Target, a DUF433 domain-containing protein from Actinomycetota (possibly a single domain of it): MSTHSGSIQRSFRLSRRTADLLDEASDASGETRNALTDRLLGEAVRTDRHPLIRFRSSEDGRREPWLIGTRLRVRQVITTVRAHGGDIDIASEYLGTAPTNVRAAVDYVADFGDEIERDIERAHEIERREKERWERGRAALT

Starting minibinder, 78 residues: GLRDILQVQLNIAWDDYPDLRALLRRYQRKRAAAHEAGEEYSERDAERERDTERQIAQIEATIITLQSLIAQVERALA

A model of the two together, with the target as the first chain:
């Protein structure tokens, strides 16, 4: 069955306590209830399936998956594994994390690979802009 | 190969750099606000600001080093 590429409407009955918590979180964050609900449920389903993955915000508010207890984004782990020819043990040693953490990122990509490829592409665009800014700054010193 | 490994390292440094710069700007804004209010900037925030500056300097040195190593590898391959 084909689904819409955008959003769809689903209706849920929530306990009063859960509804109150959602309203309070919406007020505190400034996100609409729809946006907050979509984010919290989507992240919760993903982290329920992948218990070593947590979603974190960068300083600009963008959310992406990270390995719990580390400063490693899933996309960083995957690009490192690729650079080492797919060798998980070598990549884990290079990254300073356990092989089980690296395998967790690989398992996440198995389920959500398209999202991680988009994260990688966005990171490349940000890097290009940062490199250009860097070059302009250094040129100004000479 | 070695060039690709170095490039991934450089990409990781580029990932962290703008976040650290944004964090430094947050501390700088707090310091400026304290000055404008005639208030003392807290030593805790000053310490965190200095730590952020040190992390930025470390990443900047890493970027410079990796750019140099990549250039050397690329010359050897040409």
């Amino acid at each position: 069955m084909s689904t819409h590429s955008g959003s769809i409407q689903r209706s849920f009955r929530l306990s009063r306590r859960t509804a109150d918590l959602l309203d309070e979180a919406s007020d505190a964050s400034g996100e609409t209830r729809n946006a907050l609900t979509d984010r919290l449920l989507g992240e919760a389903v993903r982290t329920d399936r992948h218990p070593l993955i947590r979603f974190r915000s960068s300083e600009d508010g963008r959310r992406e998956p990270w390995l719990i207890g580390t400063r490693l984004r899933v996309r960083q782990v995957i690009t490192t594994v690729r650079a080492h020819g797919g060798d998980i043990d070598i990549a884990s040693e290079y990254l300073g994390t356990a092989p089980t953490n690296v395998r967790a990122a690989v398992d996440y990509v198995a389920d959500f690979g398209d999202e991680i490829e988009r994260d990688i592409e966005r990171a490349h665009e940000i890097e290009r802009r940062e490199k250009e800014r860097w070059e302009r700054g250094r040129a100004a010193l000479t | 190969g070695l060039r690709d490994i170095l490039q991934v390292q450089l990409n990781i440094a580029w990932d962290d750099y703008p976040d650290l710069r944004a964090l430094l700007r947050r501390y700088q804004r707090k310091r400026a606000a304290a000055h404008e209010a005639g208030e003392e900037y807290s030593e805790r925030d000053a310490e965190r600001e200095r730590d952020t500056e040190r992390q930025i300097a470390q990443i900047e040195a890493t970027i410079i080093t990796l750019q140099s190593l990549i250039a050397q590898v690329e010359r050897a391959l040409a």

The binder meets the target mainly through its first helix. The beginning of that helix lies against target Thr80 and Tyr94, its middle faces Arg73, Arg75 and Gln76, and its later turns reach the loop at Glu59. Alongside runs a target helix bearing Glu127, Glu130, Lys131 and Trp134, and both binder helices touch Trp134. None of these binders has been made or tested; structures and outcomes alike are computed.

The first candidate carries Trp14Asn in the binder's first helix, where the tryptophan rests against target Glu127, Glu130, Lys131 and Trp134. Its predicted affinity is lower than that of the starting design, which is the running best for now. No reliable pose emerges. Asparagine is probably too small and polar to cover the surface that the indole ring does.

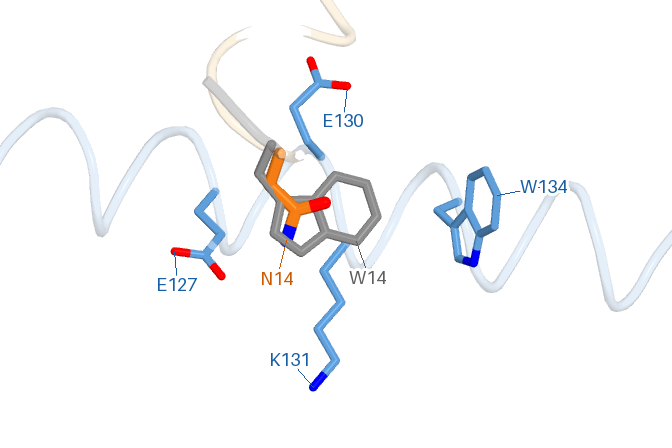
Trp14Asn is overlaid near target Glu127, Glu130, Lys131 and Trp134, with the old side chain gray, the new one orange and target residues blue. Dashes in these pictures mark polar contacts in a single prediction; the description keeps to bonds found in a majority of the models.

Ile12Leu alters a first-helix residue that only grazes target Gln76 and Thr80. With this replacement, affinity is expected to decrease. The candidate cannot be placed with confidence, so contacts do not explain why moving a branch in the side chain matters.

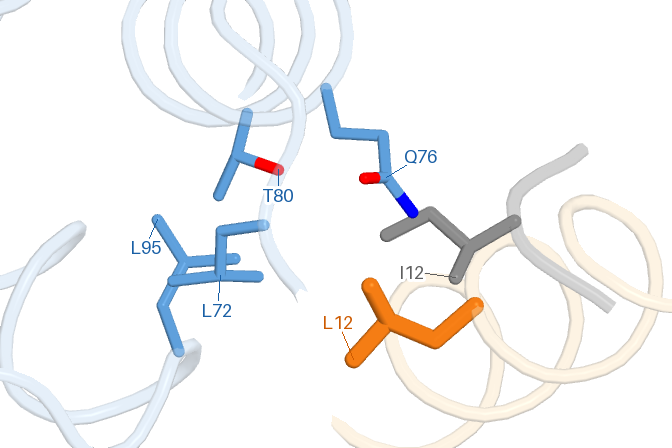
Ile12Leu is shown with target Leu72, Gln76, Thr80 and Leu95.

Further along, Arg21Val replaces an arginine that forms a salt bridge with target Glu130 and lies against the like-charged Arg133. Modified this way, the binder's predicted affinity falls. Its pose is uncertain, but losing the salt bridge plausibly costs more than relieving the repulsion gains, and valine generally suits helices less well.

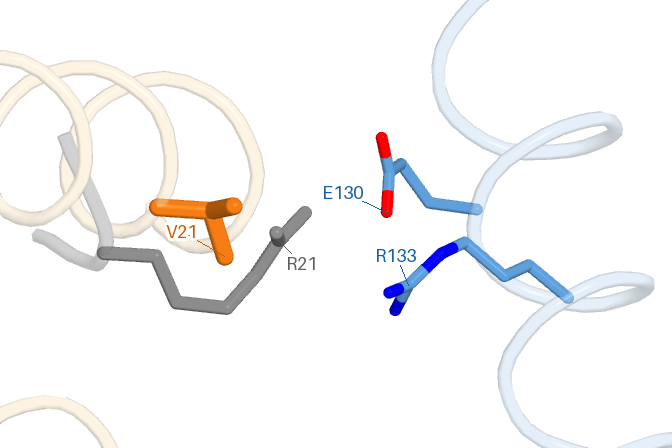
Arg21Val is shown with target Glu130 and Arg133.

Near the binder's N-terminus, Ile5Tyr changes a residue that touches target Ala83, His84 and Tyr94. This candidate's computed affinity is far higher, and it becomes the running best. Tyr5 keeps only the contact with Tyr94, but binder Asp4 and Val8 now also lean on that ring, and the Gly1 backbone hydrogen-bonds to Tyr94. The aromatic side chain seems to settle this whole end of the helix around the target tyrosine.

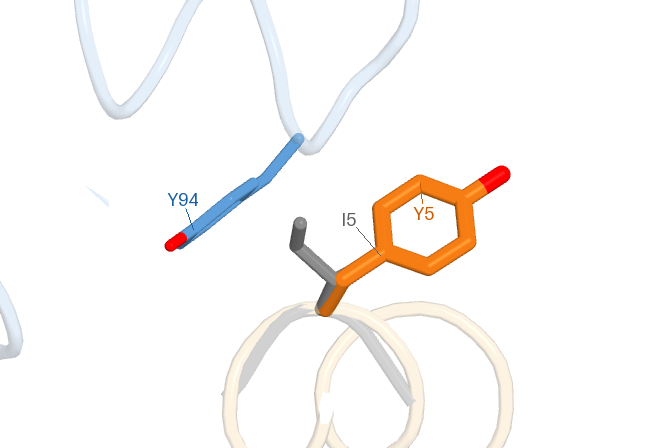
Ile5Tyr is overlaid beside target Tyr94.

One turn along, Val8Leu lengthens a binder side chain that rests on target Tyr94. Affinity is predicted to drop sharply, and no dependable pose is found. Both residues are hydrophobic, so the likely problem is shape: leucine may need more room than this spot offers.

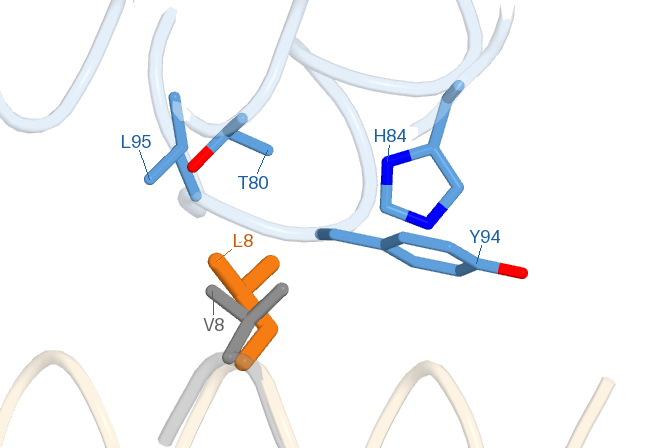
Val8Leu is overlaid among target Thr80, His84, Tyr94 and Leu95.

In the binder's second helix, Glu60Leu replaces a glutamate lying against target Trp134. The replacement lowers modelled affinity. Leucine still touches Trp134, but binder Trp14 and Arg21 lose their contacts with target Glu130, and Asp15 stops packing against target Gln76. The cost may come indirectly, through a shift of the first helix.

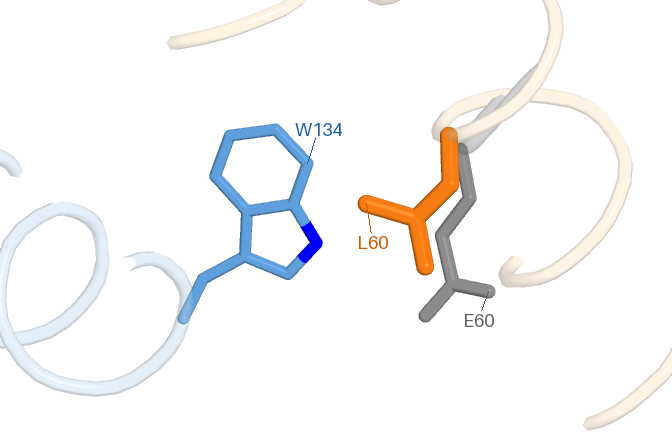
Glu60Leu is shown with target Trp134.

Ile12Val shortens binder Ile12, which in the running best just brushes target Gln76 and Leu95. The variant's predicted affinity is far lower. Its placement is unresolved, though a residue that already has little reach would presumably leave a gap when trimmed.

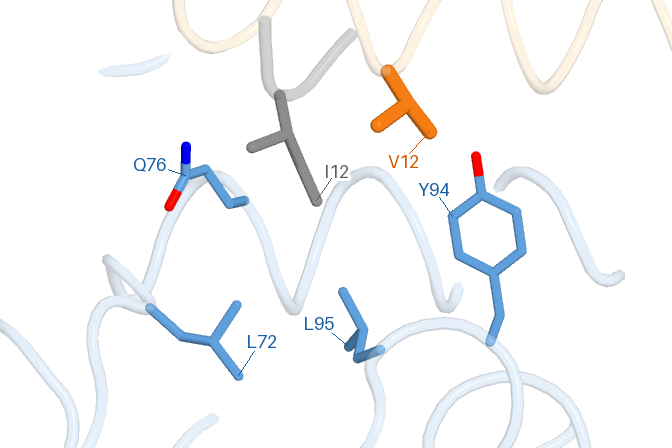
Ile12Val is shown with target Leu72, Gln76, Tyr94 and Leu95.

Asp19Tyr replaces a first-helix aspartate that sits against target Ser58 and Glu59 and forms a salt bridge with Arg73. With tyrosine here, affinity is expected to decrease. Only the Ser58 contact remains, which suggests that a neutral ring cannot make up for the lost charge pair.

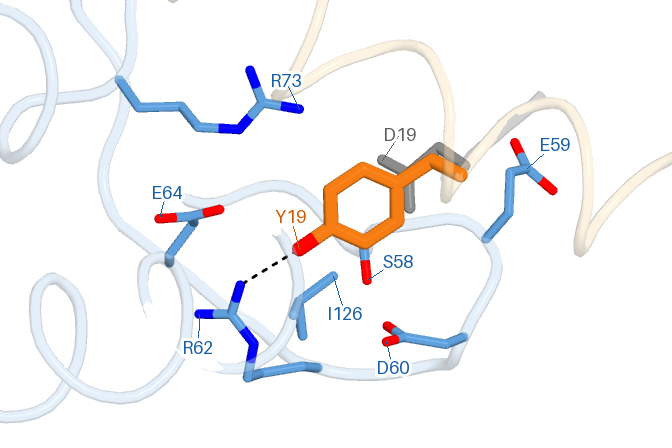
Asp19Tyr is shown with target residues including Ser58, Glu59 and Arg73.

Asp15Gly removes a first-helix side chain that pairs with target Arg75, touches and hydrogen-bonds to Gln76, and lies near the like-charged Glu127. Predicted affinity rises, and this candidate becomes the running best. Glycine scarcely meets the target, while binder Val8 gains contact with target Thr80 and Trp14 leaves target Glu127. Although glycine usually destabilizes a helix, relief of crowding or repulsion may let this one seat better.

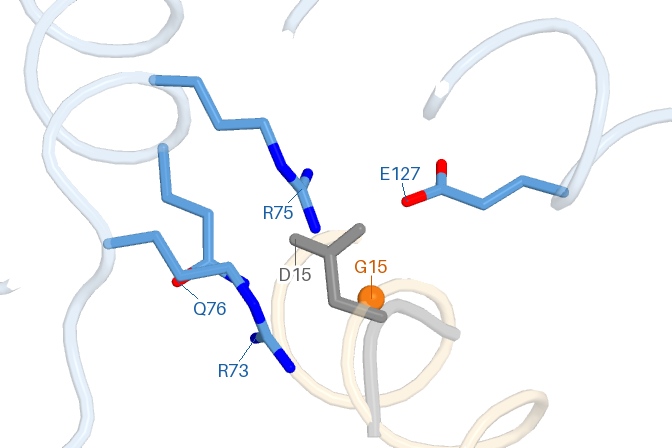
Asp15Gly is shown with target Arg73, Arg75, Gln76 and Glu127.

Trp14Tyr puts a smaller ring where the binder's tryptophan now rests on target Lys131 and Trp134. Computed affinity is far below that of the running best. Tyrosine keeps those partners and adds Glu127 and Glu130, and the second helix gains contacts with target Arg138 and Trp134. However, binder Asp4 and Val8 come away from target Tyr94, and Val8 from Thr80. The indole may hold the helix in a position that keeps its N-terminal end engaged.

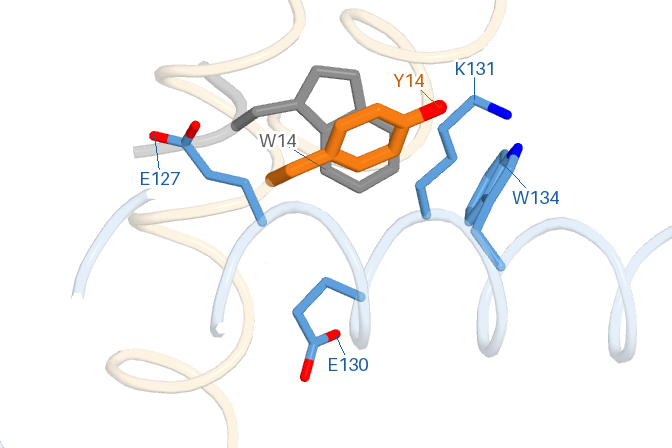
Trp14Tyr is shown with target Glu127, Glu130, Lys131 and Trp134.

The next candidate places Ile12Leu in the binder carrying Tyr5 and Gly15, where the isoleucine lightly touches target Leu72, Gln76 and Leu95. In this setting affinity is predicted to increase, and the replacement joins the running best. Leucine makes full contact with those same residues, probably because its branch lies farther from the backbone. The same replacement ranks worse in the starting design, so its benefit appears to depend on Tyr5, Gly15 or both.

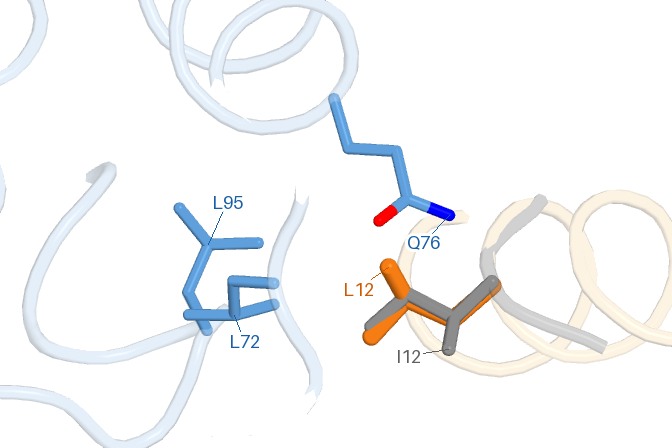
Ile12Leu is shown with target Leu72, Gln76 and Leu95.

Gly15Asp puts aspartate back where the binder's glycine skims target Arg73, Arg75, Gln76 and Glu127. Modelled affinity falls. The Arg75 salt bridge and Gln76 hydrogen bond return, as does the closeness to Glu127. Binder Trp14 and Arg21 gain some packing, but Leu12 loses target Leu72, and Asp19 loses target Ser58 and its hydrogen bond to the Glu59 backbone. Aspartate's own attractions seem not to repay the disturbance around it.

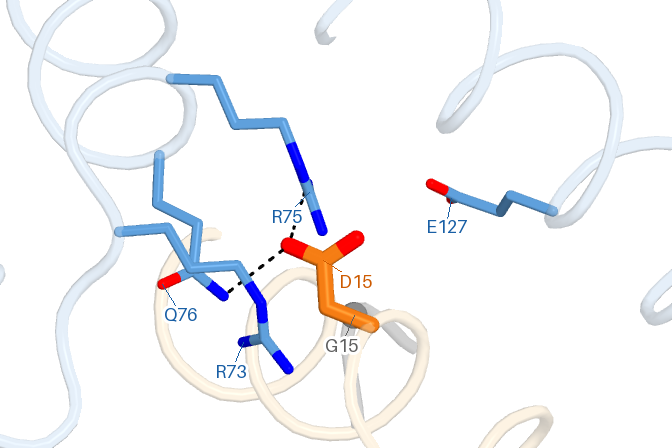
Gly15Asp is shown with target Arg73, Arg75, Gln76 and Glu127.

Asp19Lys reverses the charge of a binder residue that touches target Ser58 and Glu59, hydrogen-bonds to the Glu59 backbone and pairs with Arg73. This variant's predicted affinity is lower. Lysine still meets Glu59 but brings a positive charge close to Arg73. Together with the tyrosine result, this points to a preference for an acid here.

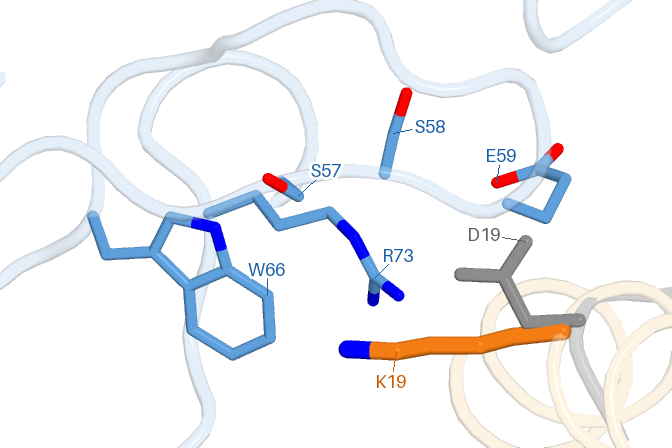
Asp19Lys is shown with target residues including Ser58, Glu59 and Arg73.

Trp14Glu exchanges the binder ring lying on target Lys131 and Trp134 for an acid. Affinity is expected to decrease greatly, and the pose is unreliable. Glutamate lacks the broad nonpolar face of tryptophan and may also be repelled by the glutamates of this target helix.

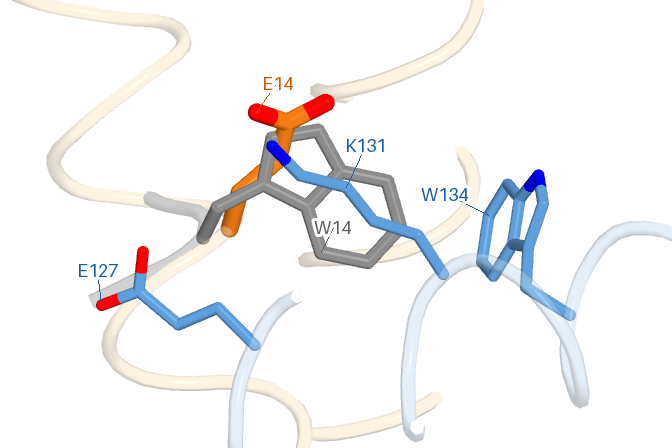
Trp14Glu is overlaid near target Glu127, Lys131 and Trp134.

Glu60Asp shortens the second-helix acid that leans on target Trp134. Predicted affinity holds about steady, and the running best keeps Glu60. Aspartate hydrogen-bonds to Trp134, binder Ile64 reaches target Arg138, and Leu12 loses target Leu72. These changes may offset each other, with either acid suiting the position better than leucine.

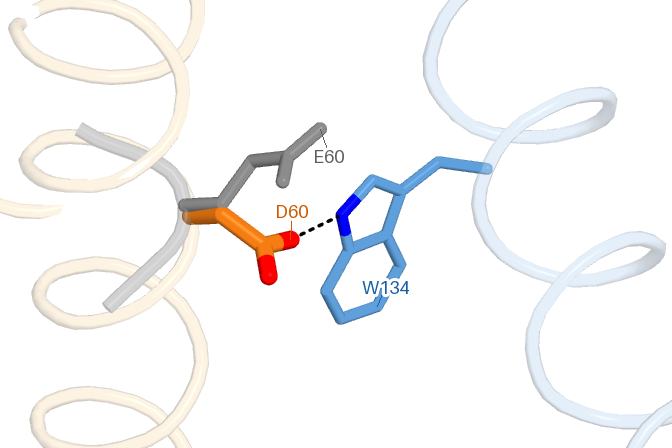
Glu60Asp is shown with target Trp134.

Gly15His adds a ring where the binder has only faint contact with target Arg73, Arg75, Gln76 and Glu127. The candidate's computed affinity is far lower. Histidine touches Gln76 and hydrogen-bonds to Glu127, which binder Pro18 also reaches. Meanwhile Leu12 parts from target Leu72 and Gln76, and Asp19 from target Ser58. As with aspartate, a side chain here appears to push its neighbors off the target, so charge is unlikely to be the only issue.

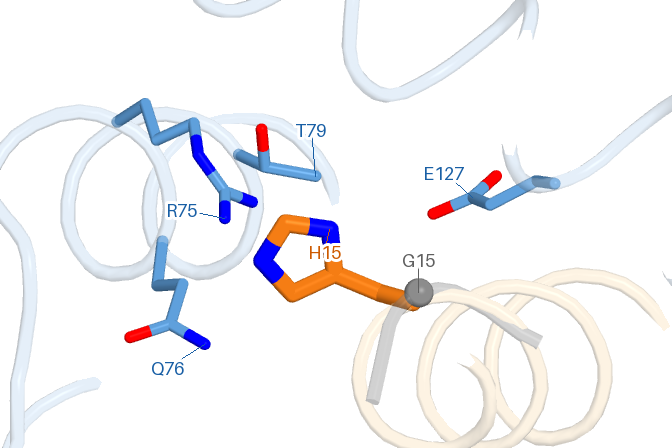
Gly15His is overlaid among target Arg75, Gln76, Thr79 and Glu127.

Ile64Leu reshapes a second-helix residue that touches target Trp134. With this replacement, affinity is predicted to stay about the same, and Ile64 is retained. Leucine keeps Trp134 and adds Arg138, which suggests that either hydrophobic shape fits and the extra contact is worth little.

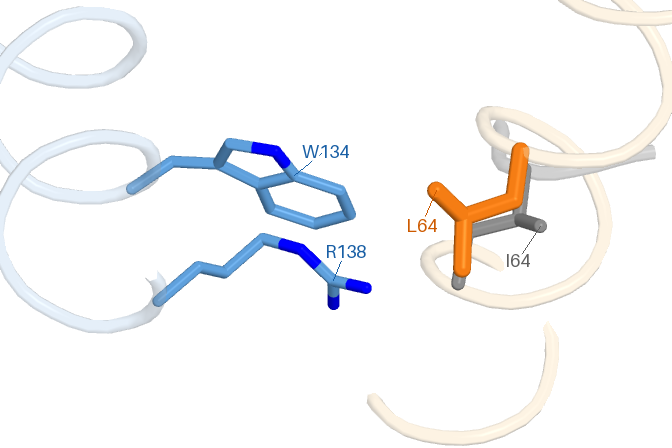
Ile64Leu is shown with target Trp134 and Arg138.

Gly1Ala adds a methyl group to the binder's first residue, whose backbone hydrogen-bonds to target Tyr94. Modelled affinity is essentially unchanged, and Gly1 stays. The hydrogen bond persists, presumably because it does not rely on the side chain.

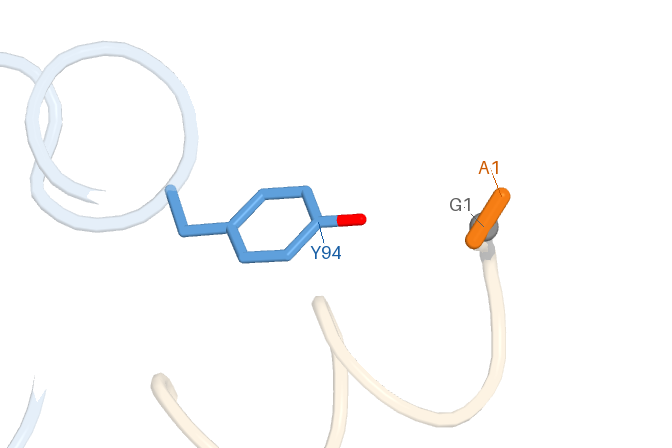
Gly1Ala is shown with target Tyr94.

Gln55Lys changes a second-helix residue that has no consistent contact with the target. Predicted affinity is about equal to that of the running best, which keeps Gln55. Lysine finds no lasting partner either, the likely reason that it makes little difference.

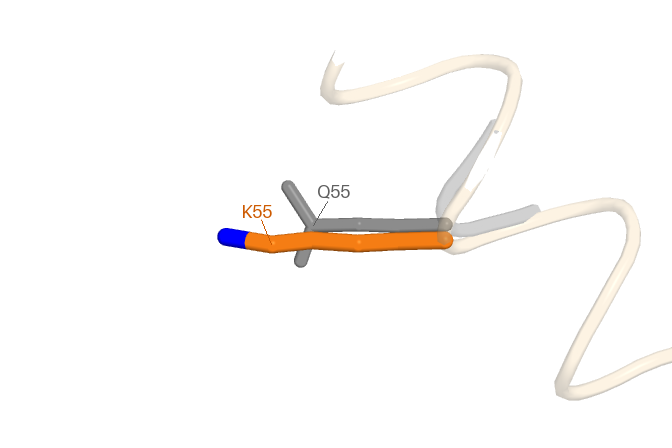
Gln55Lys is shown with no target residue near enough to draw.

The best design overall combines Ile5Tyr, Ile12Leu and Asp15Gly. It ranks far above the start in predicted binding, and its interface is modelled with confidence.

Its sequence: GLRDYLQVQLNLAWGDYPDLRALLRRYQRKRAAAHEAGEEYSERDAERERDTERQIAQIEATIITLQSLIAQVERALA

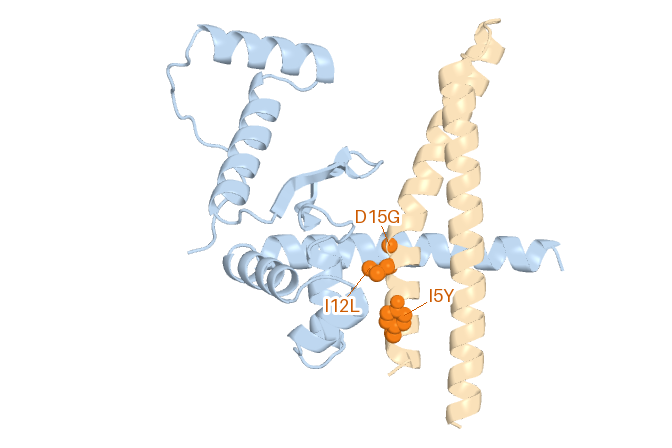
The whole final complex is shown with the target pale blue, the binder pale orange and the side chains that differ from the start as orange spheres.

For this target, the predictions favor a helix that engages both target Tyr94 and Trp134. Around Tyr94, they prefer an aromatic tyrosine at binder position 5 and a compact valine, rather than leucine, at 8. Against target Lys131 and Trp134, they prefer tryptophan at 14 to asparagine, glutamate and even tyrosine. Between these patches they favor glycine at 15 and, with Tyr5 and Gly15 in place, leucine at 12 to reach target Leu72, Gln76 and Leu95.

The predictions also favor complementary charges, with binder Asp19 facing target Arg73 and binder Arg21 facing target Glu130. Binder Asp16 and Arg26 form salt bridges too, although no candidate tests them. On the second helix, either acid at 60 and either isoleucine or leucine at 64 serve beside target Trp134, and positions 1 and 55 tolerate the replacements tried. The changes to avoid are shrinking residue 12 or 14, enlarging residue 8 or 15, and removing the charge at 19, 21 or 60. A new contact is best judged by what happens along the rest of the helix, since several candidates gain one locally and still lose predicted affinity.